# An antibody against a DUF6471 domain, substitution by substitution

The binder, an antibody Fv, covered a mostly helical surface on a DUF6471 domain-containing protein from Alphaproteobacteria. This surface comprised a helix rich in charged and polar side chains, the loop after it, and parts of neighbouring helices offering both acidic and nonpolar groups.

Target sequence: MSDVDAMYQTRAKNILKAELKRRGLTYRELAERLTNLGSPESERNLTNKISRGSFTTAFFIMCMDAIGAKDVQLA

Starting antibody: VH: QVQLQQSAAELARPGASVKMSCKASGYTPYVQKDHWVKQRPGQGLEWIGYIITRYDYTEYNQNFKDKTTLTADKSSSTAYMQLNSLTSEDSAVYYCARLGPGKDGDYWGQGTLVTVSA VL: DIVLTQSPASLAVSLGQRATISCRASESVIKKDYQVMNWFQQTPGQPPKLLIYGASNLASGVPARFSGSGSGTDFSLNIHPMEEDDTAMYFCQQGKKSPVTFGGGTKLEIK

Predicted starting complex, target first:
Amino acid sequence: MSDVDAMYQTRAKNILKAELKRRGLTYRELAERLTNLGSPESERNLTNKISRGSFTTAFFIMCMDAIGAKDVQLA
Amino acid sequence: QVQLQQSAAELARPGASVKMSCKASGYTPYVQKDHWVKQRPGQGLEWIGYIITRYDYTEYNQNFKDKTTLTADKSSSTAYMQLNSLTSEDSAVYYCARLGPGKDGDYWGQGTLVTVSA
Amino acid sequence: DIVLTQSPASLAVSLGQRATISCRASESVIKKDYQVMNWFQQTPGQPPKLLIYGASNLASGVPARFSGSGSGTDFSLNIHPMEEDDTAMYFCQQGKKSPVTFGGGTKLEIK
């Protein structure tokens, strides 16, 4: 994995974590909402997936729907 | 606190159609599924389908695909279910539900009784 | 369709004793290492109420005397100690595969 790939994985992780923090949501609460949307997720597996930062765009969008984010600021 | 208010009981003749509503009190900022469930008297529960209002996305139990139509009005936070070509087998209580495991719990409407009689 | 078979169909339990209700699925309800198996309680004239989700997780506001166990195809709901308010119908429900299906129900009452 290249240094730039690792940097962007870290940016993806941090953007998702920031949206959760802005809303006061825990990984447990996110996992419950993803399960309700039809993508069952344990808190443990969710934590690992977010930590890696290599999650798909579809997963990221589902997370935004689950937390009620309509837009995300990249810069 | 979300509450689901369903429309009043329906009395209909065979072959008619009825359309019932499920209105959520308050708006939640996140995306949820509005499920519909049938229960005949003294019987178990049958899942009909759900709608995701944000995207007009529906998923139906194939057994109900030709019987039911799920729609929604996002501006009023109201989901609708229409039953077509009514028979006596459609006489039941119909529930709408938002299934939210964990801390938030689940939310069910009070049910709409449909009675089909000749 | 995934068929859920509950047993027994009816159960009477003395106050303070243990009630055990089983649910057997016709195929595994595991999706991404999650058991998509839930338990609902329904008292007469009321809508169902979620008790257990993900086979073993207690839903909000549900007393600790309720517990769920099992994996794959074999699941149980336990109530200990049995209390008078627990007289109700109980349903298991899977959401792994469309259509969502429910068990046939178990009527639980005080002996």
């Amino acid at each position: 994995m290249s240094d730039v790939d690792a940097m962007y994985q870290t940016r993806a992780k941090n953007i998702l974590k920031a949206e959760l923090k802005r809303r006061g949501l825990t990984y447990r609460e996110l996992a419950e909402r993803l399960t309700n949307l039809g993508s069952p997720e344990s808190e443990r597996n969710l934590t690992n997936k977010i930590s890696r930062g290599s999650f798909t765009t579809a997963f990221f969008i589902m997370c935004m729907d689950a937390i009620g984010a309509k837009d995300v600021q990249l810069a | 606190q979300v509450q689901l208010q369903q429309s009043a009981a329906e009395l209909a003749r065979p072959g008619a159609s009825v359309k019932m509503s499920c209105k959520a009190s308050g708006y939640t900022p996140y995306v949820q599924k509005d499920h519909w469930v049938k229960q005949r008297p003294g019987q178990g529960l049958e899942w009909i389908g759900y709608i995701i209002t944000r995207y007009d996305y529906t998923e139906y139990n194939q057994n109900f695909k030709d019987k039911t139509t799920l729609t929604a009005d996002k501006s009023s936070s109201t989901a609708y279910m229409q039953l077509n070509s009514l028979t006596s087998e459609d006489s039941a209580v119909y529930y709408c539900a938002r299934l939210g495991p964990g801390k938030d719990g689940d939310y069910w409407g009070q049910g709409t009784l449909v009675t089909v009689s000749a | 369709d995934i068929v859920l078979t509950q047993s027994p169909a009816s159960l009477a339990v003395s106050l303070g004793q243990r009630a055990t209700i089983s649910c057997r699925a016709s195929e595994s309800v595991i999706k991404k290492d999650y058991q998509v198996m839930n338990w609902f309680q329904q008292t007469p004239g009321q809508p169902p109420k979620l008790l257990i989700y993900g086979a073993s997780n207690l839903a909000s506001g549900v007393p600790a005397r309720f517990s769920g166990s099992g994996s794959g195809t074999d699941f149980s709901l336990n109530i200990h100690p049995m209390e008078e308010d627990d007289t109700a119908m109980y349903f298991c429900q899977q959401g792994k595969k469309s259509p969502v299906t429910f068990g046939g129900g178990t009527k639980l009452e005080i002996k």

Every structure and effect on binding described here is a computed estimate, plausible but never measured. Numbering runs sequentially along each chain. Antibody residues are marked heavy or light, and all others belong to the target.

## Heavy Y30I + heavy V31R

Predicted affinity fell sharply. In CDR-H1, heavy Y30 had rested against R33, A66 and I67, while heavy V31 touched L37 and D65 and shared a backbone hydrogen bond with D65. The variant could not be placed reliably on the target. Isoleucine may have covered too little surface, or arginine may have suited the nonpolar L37 poorly.

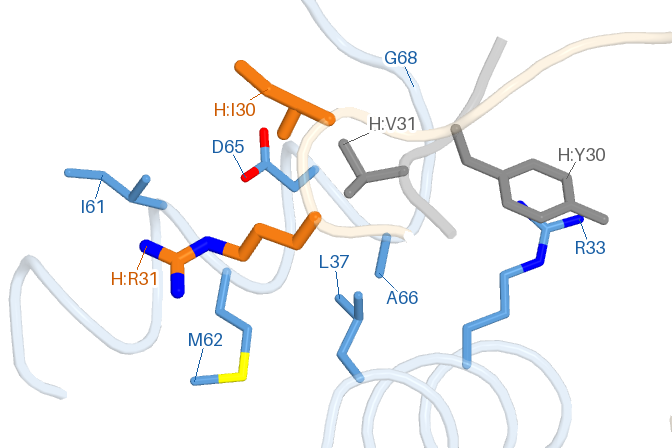
Heavy Y30I + heavy V31R overlaid on the earlier pose near R33, L37, D65 and A66, with old side chains gray, new ones orange and target residues blue. The close-ups each come from a single predicted structure, whose polar contacts are dashed; the text counts only contacts that most of the models share.

## Heavy K33F + light Y34K

This pair was predicted to be very harmful. Heavy K33 had lain against L37 and hydrogen-bonded to its backbone, which a phenylalanine side chain cannot do. Light Y34 had covered T35 and P40 with a ring that lysine lacks. No dependable binding arrangement emerged, and either loss could have been responsible.

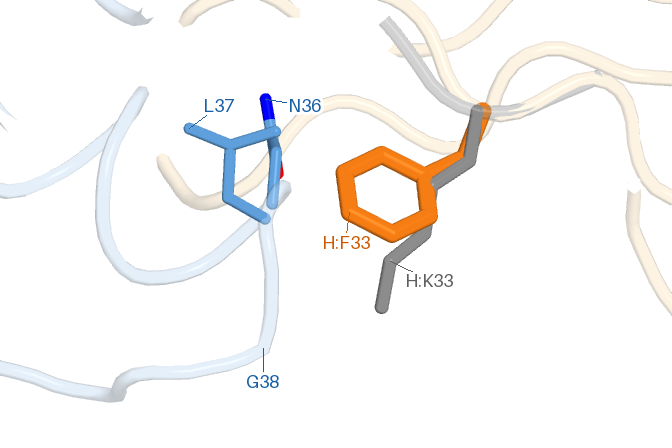
Heavy K33F overlaid on the earlier pose beside N36, L37 and G38.

## Heavy Y30D + heavy G100L + light Y34S

Again predicted affinity dropped steeply, and the geometry of the complex was uncertain. Small polar residues replaced the rings that had met R33, A66 and I67 on one side and T35 and P40 on the other, probably giving up buried surface. Leucine also added bulk where heavy G100 had only brushed N36.

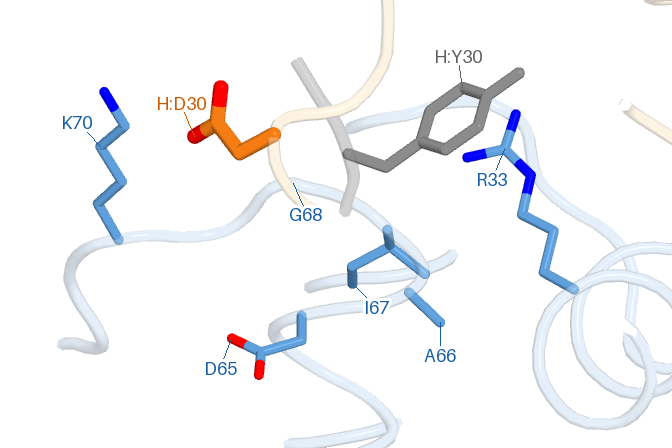
Heavy Y30D with R33, D65, A66 and I67.

## Heavy K103Y + heavy D104A + light K31F

These substitutions were predicted to be harmful. Heavy K103 had formed a salt bridge with E29, heavy D104 had grazed R33, and light K31 had touched P40 and hydrogen-bonded to the G38 backbone. The new contacts could not be established, but removing charges that complemented the helix may have contributed.

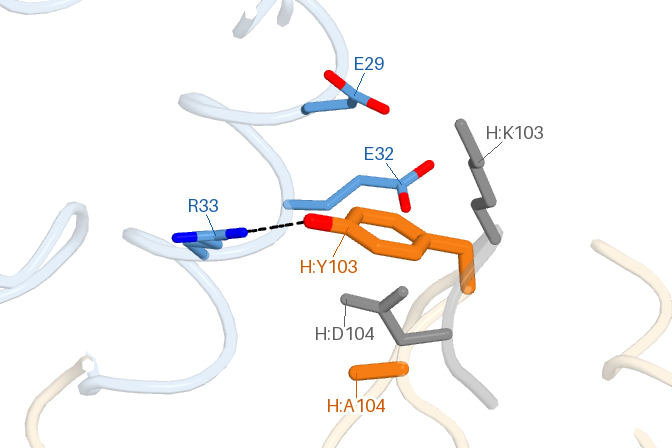
Heavy K103Y + heavy D104A near E29, E32 and R33.

## Heavy Y30W + heavy V31I + heavy Y55R

Predicted affinity increased, making this the best design so far. Heavy W30 met R33, A66 and I67 as tyrosine had, but with a broader ring. Heavy I31 kept the contacts with L37 and D65, including the backbone hydrogen bond. Heavy R55 turned a hydrogen bond to D65 into a salt bridge, while heavy R54 lost its own bridge to that residue.

Elsewhere, light K32 gained a backbone hydrogen bond to N45, and light K31 lost its bond to G38. Fuller nonpolar coverage and a better placed charge are plausible explanations, though no substitution was tested alone.

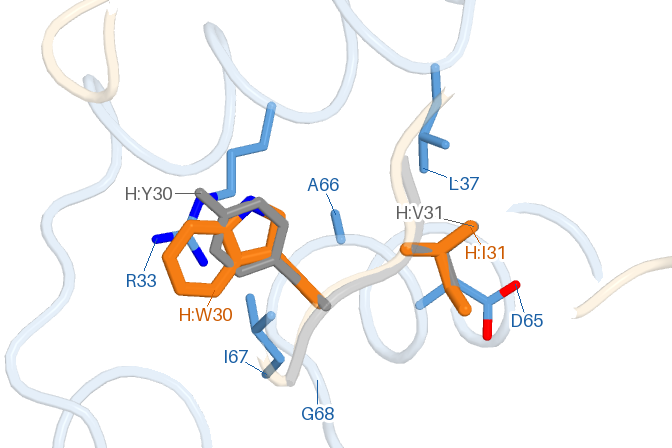
Heavy Y30W + heavy V31I with R33, L37, D65, A66 and I67.

## Heavy P101M + light N57T

The pair was predicted to be helpful and was carried forward. In CDR-H3, heavy P101 had leaned on N36, whereas the longer, flexible methionine reached E32 and T35 as well. Even polar residues offer carbon atoms for such a side chain to lie against. Light position 57 only skimmed R28 before and after, so methionine was the likelier, though unproven, source of the gain.

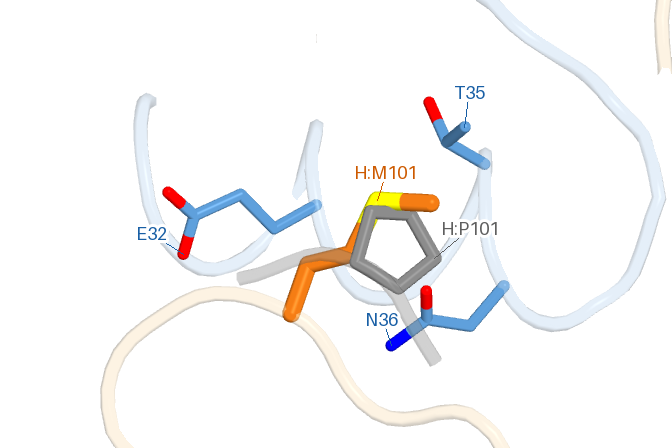
Heavy P101M beside E32, T35 and N36.

## Heavy Y27N + light A59Q

Predicted affinity rose, and both substitutions joined the best design so far. Heavy Y27 had made glancing contact with K70, but neither new residue engaged the target consistently. Heavy K103 also ceased to rest on E29, and light Y34 on E41. These contacts do not explain the improvement.

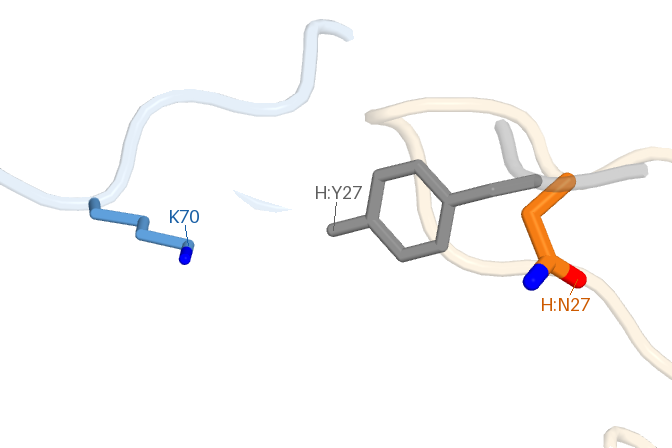
Heavy Y27N near K70.

## Heavy G102L + heavy D104S

A large decrease in predicted affinity followed, with no trustworthy placement of the antibody. By this stage heavy D104 formed a salt bridge with R33, which neutral serine could not preserve. Heavy G102 had just grazed E32, and leucine may have crowded the helix or restricted a turn that needed glycine's flexibility.

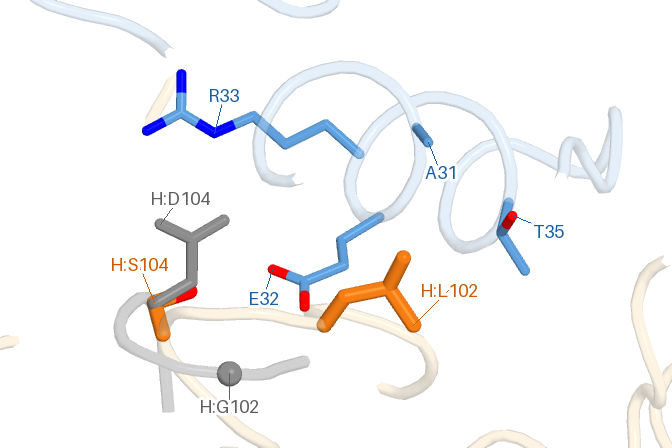
Heavy G102L + heavy D104S overlaid on the earlier pose near E32, R33 and T35.

## Light D33P + light Y34R + light Y53F

This variant was predicted to be very harmful. Light P33 gave up aspartate's hydrogen bond to N45 and sat against P40, E41 and S42. Light R34 still touched T35 and P40, adding hydrogen bonds to T35 and the E41 backbone. Light F53, a framework residue now lacking its hydroxyl, lost both the hydrogen bond and steady contact with E32.

Heavy M101 also left E32, while gaining a backbone hydrogen bond to N36. The new bonds apparently did not compensate for releasing E32 and N45.

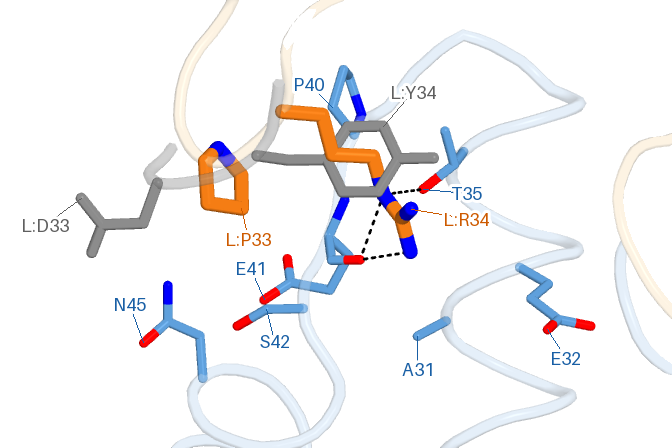
Light Y34R + light D33P with T35, P40, E41, S42 and N45.

## Heavy G102L + heavy D104A + heavy D106G

Predicted affinity decreased greatly, and the binding mode was unresolved. Leucine again replaced the glycine beside E32, and alanine removed the charge paired with R33. Heavy D106 had no lasting target contact, although it might have supported the loop. Because positions 102 and 104 of the heavy chain again changed together, their effects remained inseparable.

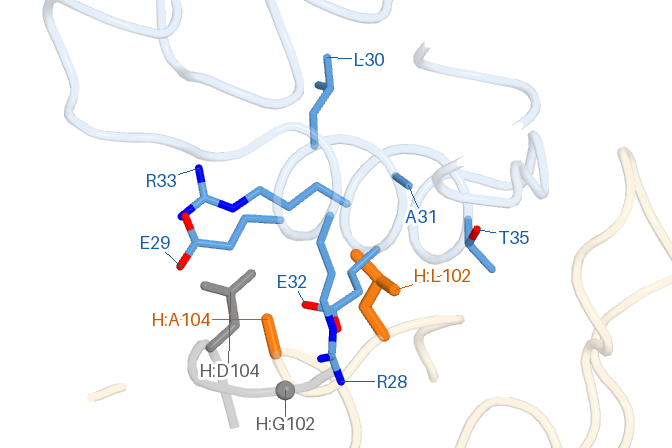
Heavy G102L + heavy D104A overlaid on the earlier pose near E29, E32 and R33.

## Heavy L99I + light Y34R

The combination was predicted to be harmful. Heavy I99, like leucine, only brushed N36. Light R34 hydrogen-bonded to T35 and lay against T35 and E41, but no longer covered P40. Aromatic rings stack well on proline, so tyrosine may have been worth more than the added bond.

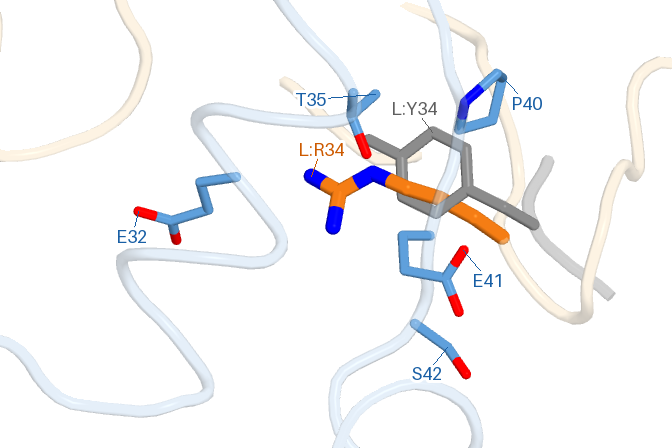
Light Y34R beside T35, P40 and E41.

## Heavy L99E + light Y34N

Here the predicted loss of affinity was large. Heavy E99 stayed in marginal contact with N36. Light N34 abandoned P40, touched E41, and hydrogen-bonded to T35 and the E41 backbone. Light K32 gained contact with E41 and a backbone bond to S42, and heavy M101 a backbone bond to N36.

However, heavy K33 lost its bond to L37, and heavy M101 withdrew from E32. Polar groups must shed water to pair, so the new bonds may have repaid little of what was lost.

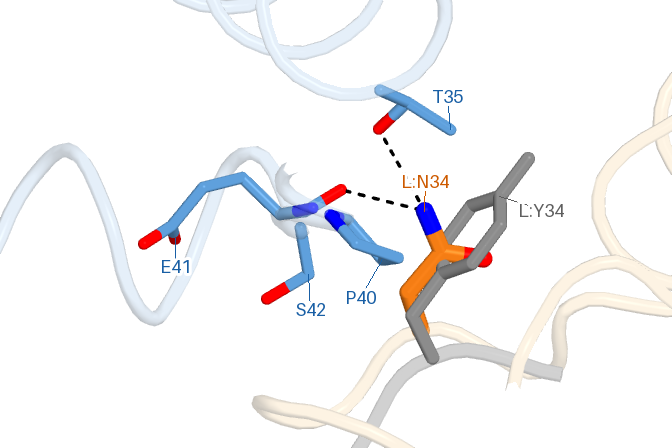
Light Y34N with T35, P40, E41 and S42.

## Heavy R55A + heavy L99G + heavy G100K

These substitutions were predicted to be strongly harmful. Heavy A55 lost the salt bridge with D65, and heavy R54 resumed that pairing. Heavy G99 and heavy K100 remained at the fringe of N36. Heavy M101 and light Y53 stopped lying against E32, although heavy M101 settled on N36 and heavy K103 on E29. Since D65 still had a partner, a reshaped CDR-H3 may have shared the blame.

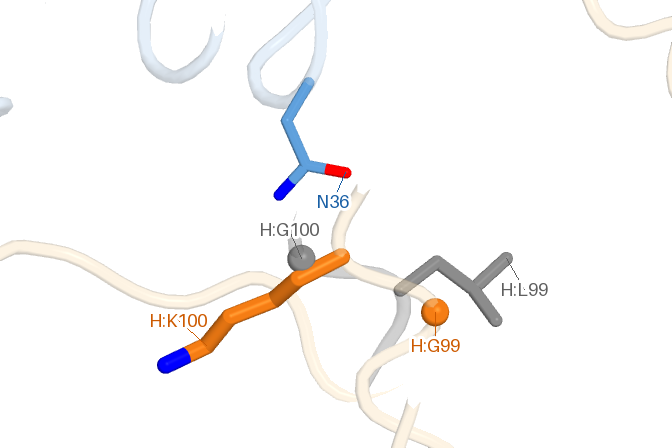
Heavy G100K + heavy L99G near N36.

## Heavy W30Q + heavy R54E + heavy G102K

Predicted affinity fell steeply, and no convincing complex was obtained. Glutamine removed the ring covering R33, A66 and I67. Heavy R54 had only skimmed K70, but glutamate there may have been repelled by nearby D65. Lysine could in principle pair with E32, yet it also displaced the compact heavy G102.

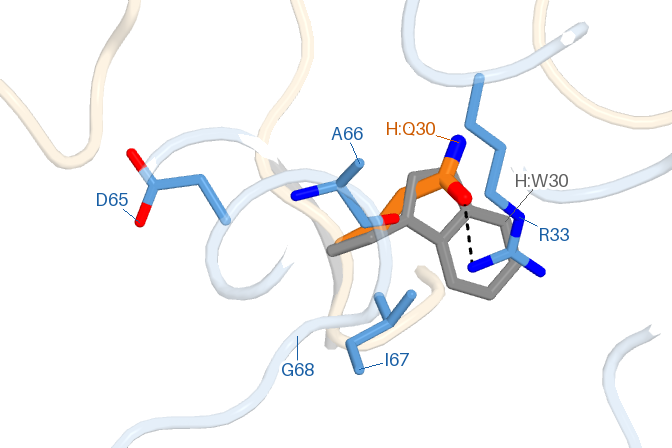
Heavy W30Q with R33, D65, A66 and I67.

## Heavy W30Y + heavy L99P

The pair was predicted to be very harmful, leaving the antibody's position in doubt. Tyrosine had reached the same R33, A66 and I67 patch as tryptophan in the starting design. That casts suspicion on proline, which could have distorted the base of CDR-H3 even though heavy L99 scarcely met N36. The smaller ring may also have contributed.

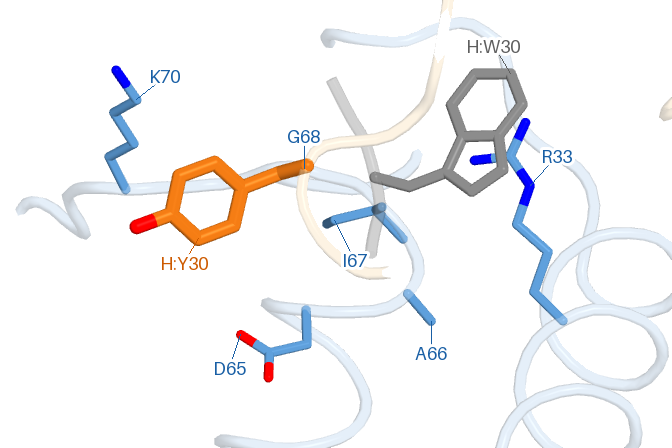
Heavy W30Y overlaid on the earlier pose near R33, A66 and I67.

## What the target wants from a binder

The best design overall carried heavy Y27N + Y30W + V31I + Y55R + P101M and light N57T + A59Q. Its predicted affinity was far above that of the start, and its interface was modelled with confidence.

Final antibody: VH: QVQLQQSAAELARPGASVKMSCKASGNTPWIQKDHWVKQRPGQGLEWIGYIITRRDYTEYNQNFKDKTTLTADKSSSTAYMQLNSLTSEDSAVYYCARLGMGKDGDYWGQGTLVTVSA VL: DIVLTQSPASLAVSLGQRATISCRASESVIKKDYQVMNWFQQTPGQPPKLLIYGASTLQSGVPARFSGSGSGTDFSLNIHPMEEDDTAMYFCQQGKKSPVTFGGGTKLEIK

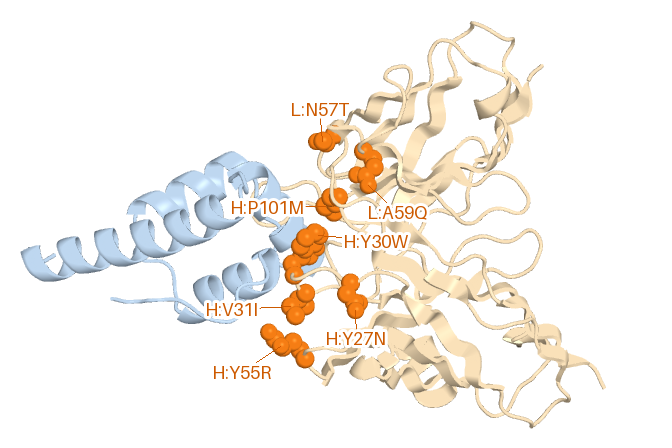
The final complex, with the target pale blue, the binder pale orange and side chains that differ from the start as orange spheres.

The predictions favored a large aromatic at heavy 30 over R33, A66 and I67, a branched nonpolar residue at heavy 31 against L37, and a flexible nonpolar one at heavy 101 along E32 and T35. They also favored keeping tyrosine at light 34 over T35 and P40, with light K31 and light V36 also touching that proline.

Around these contacts, the favored design paired heavy R55 with D65 and heavy D104 with R33. Heavy K33 hydrogen-bonded to the backbone of N36 and L37, light Y53 to E32, and light D33 to N45. Light K32 engaged S39, E41 and N45, although it sat near the like charge of K49.

The predictions disfavored variants that gave up the rings at heavy 30 or light 34, removed those charged or hydrogen-bonding partners, enlarged the glycines at heavy 100 and 102, or replaced heavy L99. Substitutions always came in groups, so these preferences remain inferences about the individual positions.